# An antibody Fv against a PilZ domain-containing protein

The target is a PilZ domain-containing protein from Candidatus Firestonebacteria: MFEKRRNSRVNTIVKVDIFNYFSGKFIANGYITDVSYGGMRVESNKHFGDEDDILLKFVLNNGQYFENIKGRIVRTGKESFTYFYAIKFIDVSLRDKIRLWFYSKKMAKSDLN

The starting Fv, heavy chain then light chain: VH: EVKLLESGPGLVQPSQTLSLTCTVSGFSLSSSYVSWVRQPPGKGLEWIAAINSFGDTGYNSALKSRLSINRDTSKSQVFLKMNSLQTEDTAIYFCTRRGNYRKRDYWGPGTMVTVSS VL: DIQMTQSPPSLSASLGDKVTITCQASQDIQNLVAWYQQKPGKAPRQLIRYANKLVLGTPSRFSGSGSGRDFSFSISNVASEDIASYYCLQDVRLYTFGAGTKLEIK

Co-folded model of the target and the binder:
């Protein structure tokens, strides 16, 4: 799983809705700070346990809609007033993997480094 | 410090309901993922149920109609209930806390449940 | 659901040997495989997670590899305390253990 630095021409906050893995019940929303083929980083005011499994729903900056994306929280962090989470995607359909992969490739190409 | 301890009835009869308790210490249930795993004598491991840090529950699909997992976070206890017991439910029942990259998994010593007339 | 086919069911090794155990998943599970050791009469213990990441306290003679569907677990320099049964686990869709591999020392 690769970290991606956003070299953004657009300062759009990307929201993510977070749901319980087994029941599908809503837990919280958060903000995606990075996304890749294999996972994402999220900020949220909600405290999650390490290694919880969750479901994710989000729309990326290219307008692509994803729902029922299974994730596992693999790292947690806290700053002053918010939590940061590294989330690994698990059990992602081939179609969704391909869409995430192409999105990640475009974002990597748009970085002028 | 981290400990899990299973308790249960030992011997039960077919068609009855199994009730097991996992008492934990050294960690909070509200921040942990706890599972039940069983092992029939001389056989392999079988995961049967889990409860996550939010109290969300998951079950082995083959057993789901007979299972219920609950917890009392204030008492540091996780409960497993299994209805309609059969002799093939004879096993050692373990409770276990999922590990992460910093912390290992922890298991109780297990409790033997024998289903026999 | 996802089946984990583990082989061999048993191994006999001499002290100092290298042994290898395999698991094959019925579908792509990325690197979401863990390996467990269960010594006789004891509860299991996770040794490796995410295919190749040693859990804290796992001796370095243990290793894991693989991705997708095919996974391997190896013990280099087998010692007498390694007498145990070993299980792979997938936790992508709920949980499935392999059938286990019993390691004996000659």
């Amino acid at each position: 799983m690769f970290e991606k630095r956003r070299n953004s021409r657009v300062n759009t906050i990307v929201k993510v809705d977070i749901f319980n893995y087994f029941s599908g019940k809503f837990i919280a929303n958060g903000y995606i700070t990075d996304v890749s083929y294999g996972g994402m980083r999220v900020e949220s005011n909600k405290h999650f346990g390490d290694e919880d499994d969750i479901l994710l729903k989000f729309v990326l900056n290219n307008g692509q809609y994803f729902e029922n994306i299974k994730g596992r929280i693999v790292r947690t962090g806290k700053e002053s007033f918010t939590y940061f989470y590294a989330i690994k995607f698990i059990d992602v359909s081939l179609r969704d993997k391909i869409r995430l992969w192409f999105y990640s490739k475009k974002m990597a190409k748009s970085d002028l480094n | 410090e981290v400990k899990l301890l299973e308790s249960g009835p030992g011997l039960v009869q077919p068609s009855q309901t199994l009730s097991l308790t996992c008492t934990v210490s050294g960690f909070s249930l509200s921040s942990s993922y706890v599972s039940w795993v069983r092992q029939p004598p001389g056989k392999g491991l079988e995961w049967i149920a889990a409860i996550n840090s939010f109290g969300d529950t998951g079950y082995n699909s083959a057993l789901k109609s007979r299972l219920s997992i609950n917890r009392d976070t204030s008492k540091s206890q996780v409960f497993l209930k299994m209805n309609s017991l059969q002799t093939e439910d004879t096993a050692i029942y373990f409770c276990t806390r999922r590990g992460n990259y910093r912390k290992r998994d922890y298991w109780g010593p297990g409790t033997m449940v024998t289903v026999s007339s | 659901d996802i089946q984990m086919t583990q082989s061999p069911p048993s191994l006999s090794a001499s002290l100092g040997d290298k042994v290898t155990i395999t698991c094959q998943a019925s579908q792509d599970i990325q690197n979401l495989v863990a390996w467990y050791q269960q010594k006789p009469g004891k509860a299991p213990r996770q040794l490796i997670r995410y295919a190749n990441k040693l859990v804290l306290g796992t001796p370095s003679r243990f290793s894991g590899s693989g991705s997708g569907r095919d996974f391997s677990f190896s013990i280099s320099n087998v010692a007498s305390e390694d007498i145990a049964s070993y299980y792979c686990l997938q936790d992508v869709r709920l949980y499935t253990f392999g059938a286990g591999t019993k390691l004996e020392i000659k």

In the starting model, heavy-chain CDR-H2 lies against target N20, F22, S23, I27, F48 and D52, while CDR-H3 meets the acidic loop running from target D50 to D53. The light chain covers target R72, K88, I90 and D91. Numbering is sequential along each chain and follows no antibody scheme. All structures and binding effects here are computed; none are measured.

## The heavy chain around target F22 and F48

The first mutant is heavy-chain F54W+T57S. F54 rests against target I27 and F48, and T57 grazes target F22. With the pair applied, binding is presumably reduced, and the model cannot place the Fv reliably. Tryptophan may be too large for this patch, though the serine could also contribute.

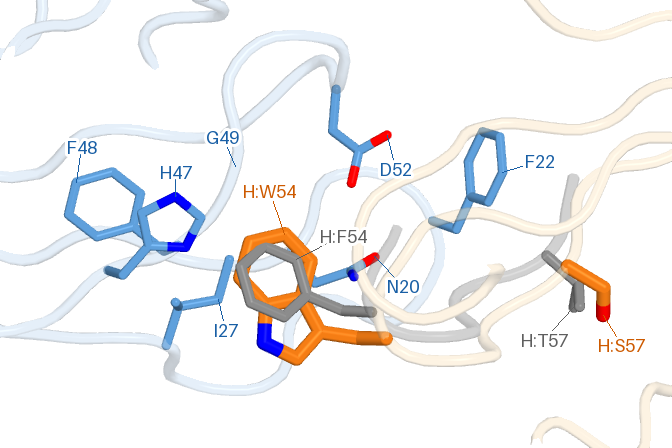
Heavy-chain F54W+T57S near target F22, I27 and F48, with old side chains gray, new ones orange and target residues blue. The close-ups each come from a single predicted structure, whose polar contacts are dashed; only those that persist from model to model count as bonds in the text.

In heavy-chain S31F+D56T, S31 only brushes target G49, whereas D56 lies against target N20, F22 and S23, hydrogen bonding to the last two. Predicted binding goes down sharply, with no dependable pose. Threonine may be a poor stand-in for the carboxylate, or phenylalanine may crowd the edge of the site.

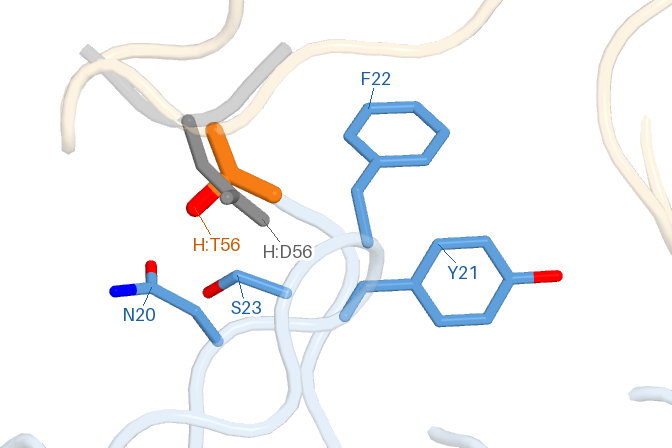
Heavy-chain D56T, laid onto the earlier design's pose, beside target N20, F22 and S23.

## The light-chain edge and CDR-H2

Light-chain L32I alters a side chain that sits on target I90. With it in place, modelled binding is stronger than for the starting design, so L32I is carried forward. Isoleucine keeps the I90 contact, and nearby light-chain Q30 gains hydrogen bonds to target K97 and the I90 backbone. Heavy-chain F54 also reaches target K46, while heavy-chain Y101 stops leaning on target R75. The differently branched side chain probably seats the loop better while staying hydrophobic.

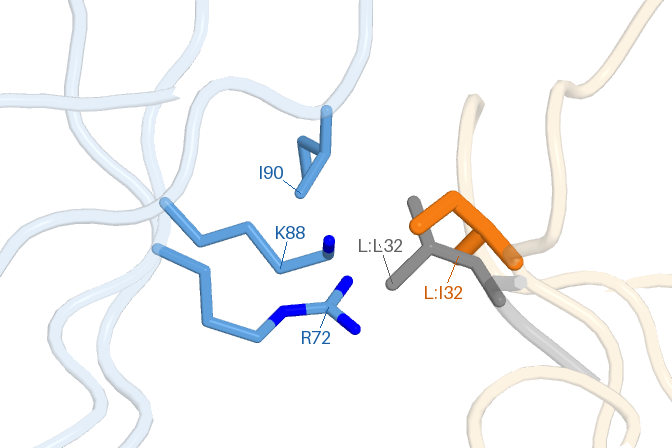
Light-chain L32I with target R72, K88 and I90.

Heavy-chain G58R+K103R replaces a glycine that skims target F22 and a lysine salt-bridged to target D50. This mutant is expected to lose much affinity, and its placement is uncertain. K103R conserves charge, so I suspect the long arginine beside F22, but neither is tested alone.

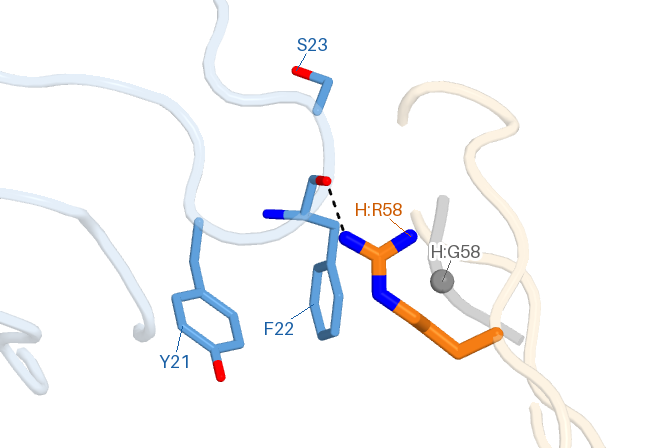
Heavy-chain G58R beside target Y21, F22 and S23.

Heavy-chain S53G removes a serine that hydrogen bonds to the target G49 backbone and, through both side chain and backbone, to target D52. The predicted verdict is a badly impaired binder, without a settled pose. Glycine has no hydroxyl and loosens the loop, so this serine likely helps fix CDR-H2 against the acidic loop.

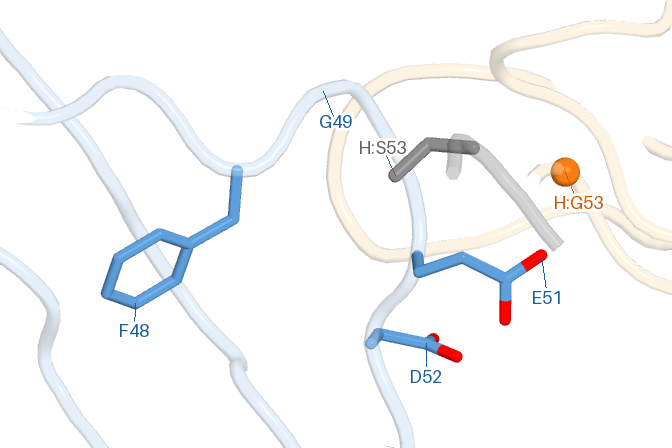
Heavy-chain S53G with target F48, G49, E51 and D52.

Next, heavy-chain G58L is paired with light-chain D91N. The glycine lies at the margin of target F22, and the aspartate holds target R72 by a salt bridge and a backbone hydrogen bond. Binding is presumably much reduced, and no trustworthy complex emerges. Asparagine cannot supply the charge that suits R72, and leucine may be too bulky beside F22; either could be responsible.

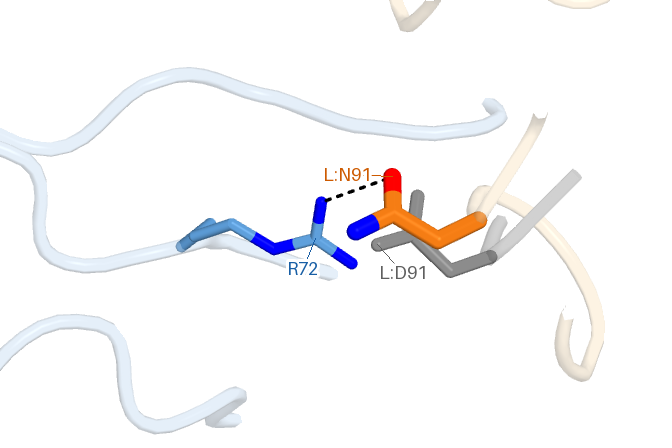
Light-chain D91N and target R72.

Heavy-chain S53T plus light-chain R93L changes the serine bonded to target G49 and D52, and an arginine salt-bridged to target D91. Computed binding falls steeply. The Fv shifts: threonine keeps a hydrogen bond to target D52 but loses G49, and leucine only brushes target Y21 and K70. Hydrogen bonds to target N20 and K97 also go. The missing salt bridge and the added methyl are both plausible causes.

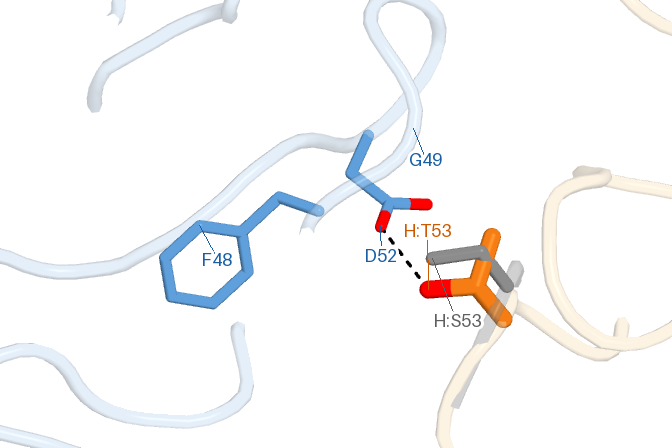
Heavy-chain S53T with target F48, G49 and D52.

## Along the target's acidic loop and I27

Heavy-chain N52K replaces an asparagine that hydrogen bonds to target N20 and lies against target D52. Predicted binding is far weaker than for the best design so far, and the pose is unresolved. Lysine might seem a natural partner for an acidic loop, but it is probably too long for this position.

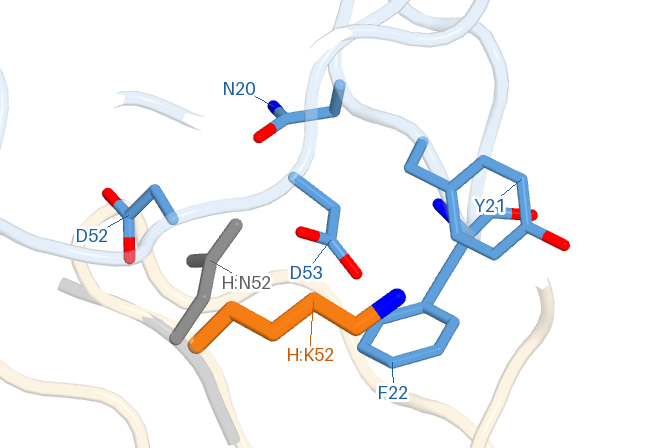
Heavy-chain N52K, laid onto the earlier design's pose, near target N20, F22, D52 and D53.

Heavy-chain R98Y removes an arginine that forms a salt bridge with target D53 and hydrogen bonds to the target E51 backbone, despite lying against the like-charged target R72. The mutant is predicted to lose a great deal of affinity, and the model finds no convincing arrangement. Tyrosine relieves the repulsion, but pairing with the acidic loop apparently matters more.

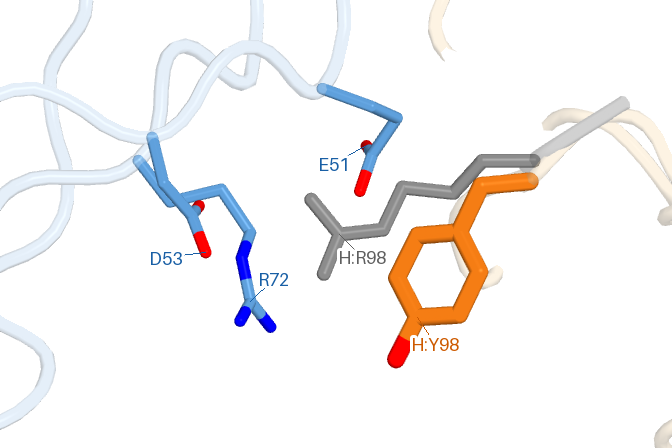
Heavy-chain R98Y among target E51, D53 and R72.

Heavy-chain F54Y+D56T alters the ring contacting target I27, K46 and F48, and the aspartate bonded to target F22 and S23. The model judges this a severely impaired binder and cannot position it with confidence. Both mutants containing D56T fare badly, which casts suspicion on threonine, though the tyrosine hydroxyl may also suit this largely nonpolar patch poorly.

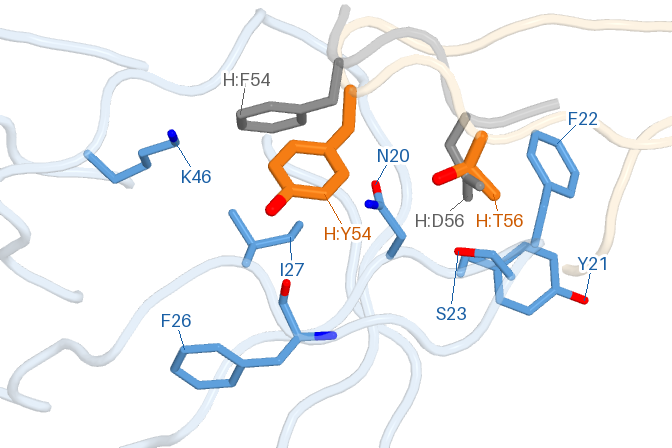
Heavy-chain F54Y+D56T, laid onto the earlier design's pose, near target N20, F22, S23, I27 and K46.

## CDR-L3 and CDR-H3

Light-chain V92Y enlarges a residue that touches target D91 and makes a backbone hydrogen bond to target K70. With this substitution, binding is presumably reduced. Tyrosine keeps both contacts and adds target I90, but light-chain Q30 loses its hydrogen bond to target K97. The ring may disturb the neighbouring CDR-L1 more than the extra contact repays.

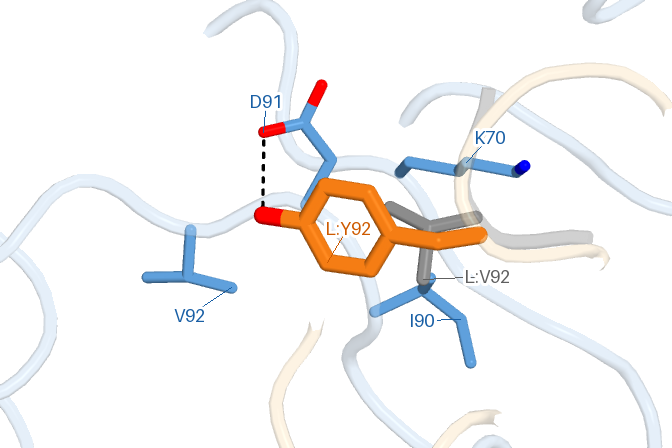
Light-chain V92Y with target K70, I90 and D91.

Heavy-chain N100V changes an asparagine that hydrogen bonds to target D50 and rests on target E51. Predicted binding goes down. Valine merely touches D50, and a new backbone hydrogen bond from heavy-chain Y101 to target E51 does not compensate. The target's carboxylate likely prefers a donor to a nonpolar neighbour.

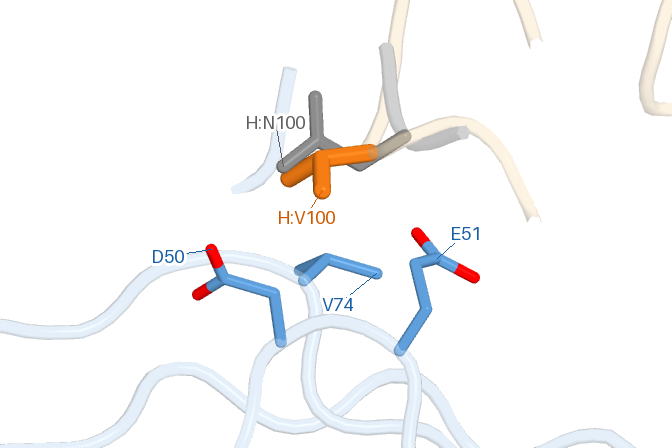
Heavy-chain N100V with target D50, E51 and V74.

## The target's hydrophobic patches and their polar rims

Heavy-chain F54S plus light-chain I32E replaces the ring on target I27, K46 and F48, and the isoleucine on target I90. Modelled binding is much weaker than for the best design so far. The pose moves, with serine hydrogen bonding to target E51 and glutamate forming salt bridges with target R72 and K88. Heavy-chain N52 loses its bond to target N20, and heavy-chain S53 its backbone bond to target D52. The new polar contacts seemingly cannot replace hydrophobic cover and the original fit.

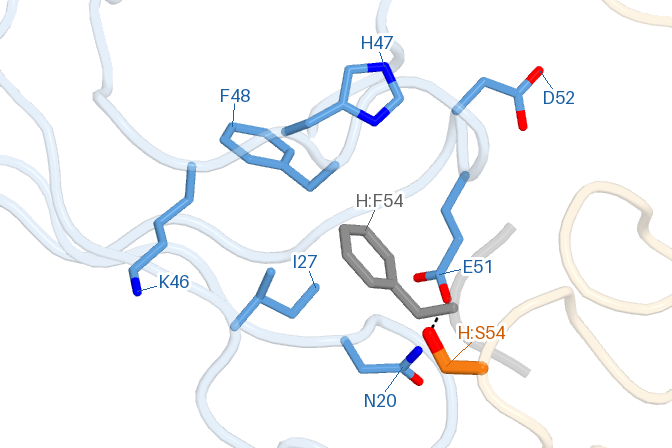
Heavy-chain F54S with target I27, F48, E51 and D52.

Heavy-chain N52D puts a charge on the residue that bonds to target N20 and touches target D52. The mutant is expected to gain affinity, and N52D joins L32I in the best design so far. Aspartate retains the N20 bond and also contacts target F22. Light-chain D28 gains a salt bridge with target K97 and light-chain Q30 bonds to the target F89 backbone, while heavy-chain D56 lets go of F22. Preserving the size probably helps, but the local contacts do not explain a gain so close to the like-charged target D52.

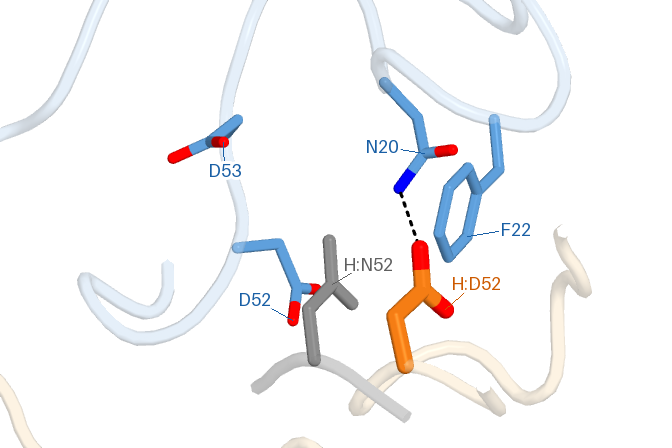
Heavy-chain N52D with target N20, F22, D52 and D53.

Heavy-chain D52Y+Y101F changes that new aspartate, along with a tyrosine that hydrogen bonds to target D50 and T76 and lies along target I73 to R75. The computed verdict is a greatly impaired binder. The ring at 52 touches target F22 but loses N20, phenylalanine keeps much of the packing without the hydrogen bonds, and heavy-chain D56 leaves target S23. The result fits a need for a short polar residue at 52, though the missing hydroxyl at 101 may share the blame.

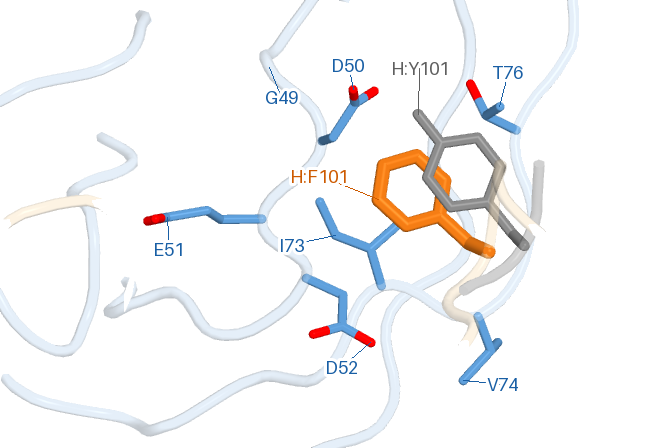
Heavy-chain Y101F, with the old binder laid onto the new pose, near target D50, I73, V74 and T76.

Heavy-chain Y33G plus light-chain Q30W removes a ring lying on target F22 and a glutamine bonded to the target F89 backbone. Binding is presumably greatly reduced. Glycine scarcely reaches target E51, tryptophan leans on target K97, and heavy-chain S53 loses its backbone bond to target D52. Uncovering F22 and giving up the glutamine's bond could each be costly.

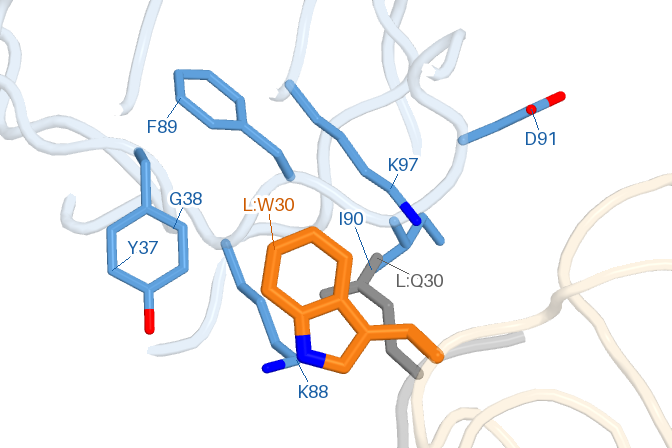
Light-chain Q30W with target F89, I90, D91 and K97.

In heavy-chain D56E+G58A, the aspartate contacts and hydrogen bonds to target S23, and the glycine just grazes target F22. Predicted binding goes up, and both substitutions are kept. Glutamate extends across target N20, F22 and S23 to form a salt bridge with target K25, while alanine sets its methyl against F22. Light-chain Q27 and Q30 gain hydrogen bonds to target D91, and light-chain Y50 to target R72. Longer reach and a modest filling of space may both help, but their shares cannot be separated.

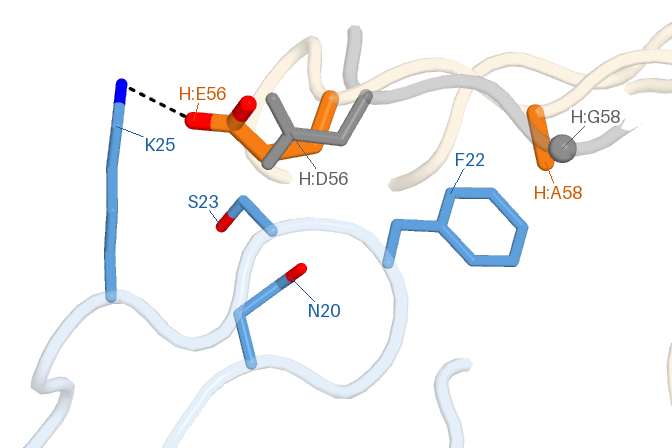
Heavy-chain D56E+G58A with target N20, F22, S23 and K25.

## What the target wants

The best design overall carries heavy-chain N52D+D56E+G58A and light-chain L32I. It is predicted to bind far better than the start, with a confidently modelled interface.

Its sequence is: VH: EVKLLESGPGLVQPSQTLSLTCTVSGFSLSSSYVSWVRQPPGKGLEWIAAIDSFGETAYNSALKSRLSINRDTSKSQVFLKMNSLQTEDTAIYFCTRRGNYRKRDYWGPGTMVTVSS VL: DIQMTQSPPSLSASLGDKVTITCQASQDIQNIVAWYQQKPGKAPRQLIRYANKLVLGTPSRFSGSGSGRDFSFSISNVASEDIASYYCLQDVRLYTFGAGTKLEIK

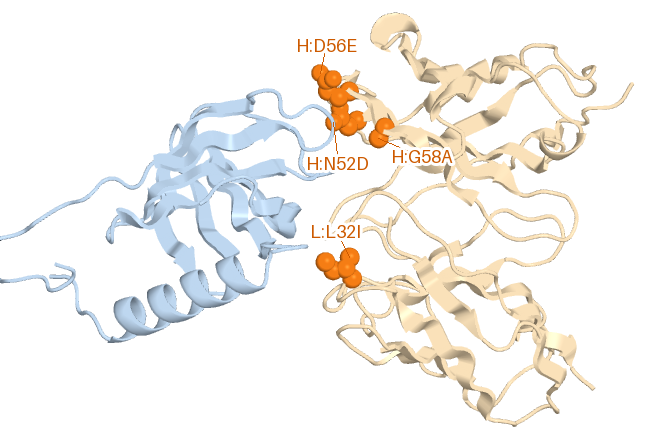
The whole final complex, with the target pale blue, the binder pale orange and side chains that differ from the start as orange spheres.

The predictions favor hydrophobic cover of well-matched size: heavy-chain Y33, A50 and A58 around target F22, heavy-chain F54 on target I27 and F48, and light-chain I32 on target I90. Of these, only the isoleucine is supported by a single substitution.

Around those patches they favor specific polar partners. On the heavy chain, that means a short aspartate at 52 for target N20, serine at 53 for target D52, arginine at 98 for target E51 and D53, and a hydrogen-bond donor at 100 for target D50. Paired substitutions also point, less firmly, to heavy-chain E56 for target K25, light-chain D91 for target R72, and light-chain R93 for target D91.

The models argue against long or bulky residues at heavy-chain 52 and light-chain 92, probably also at heavy-chain 58, and against stripping polar groups from the residues facing the acidic loop. Every predicted gain here comes from side chains that keep their size or grow by just one carbon.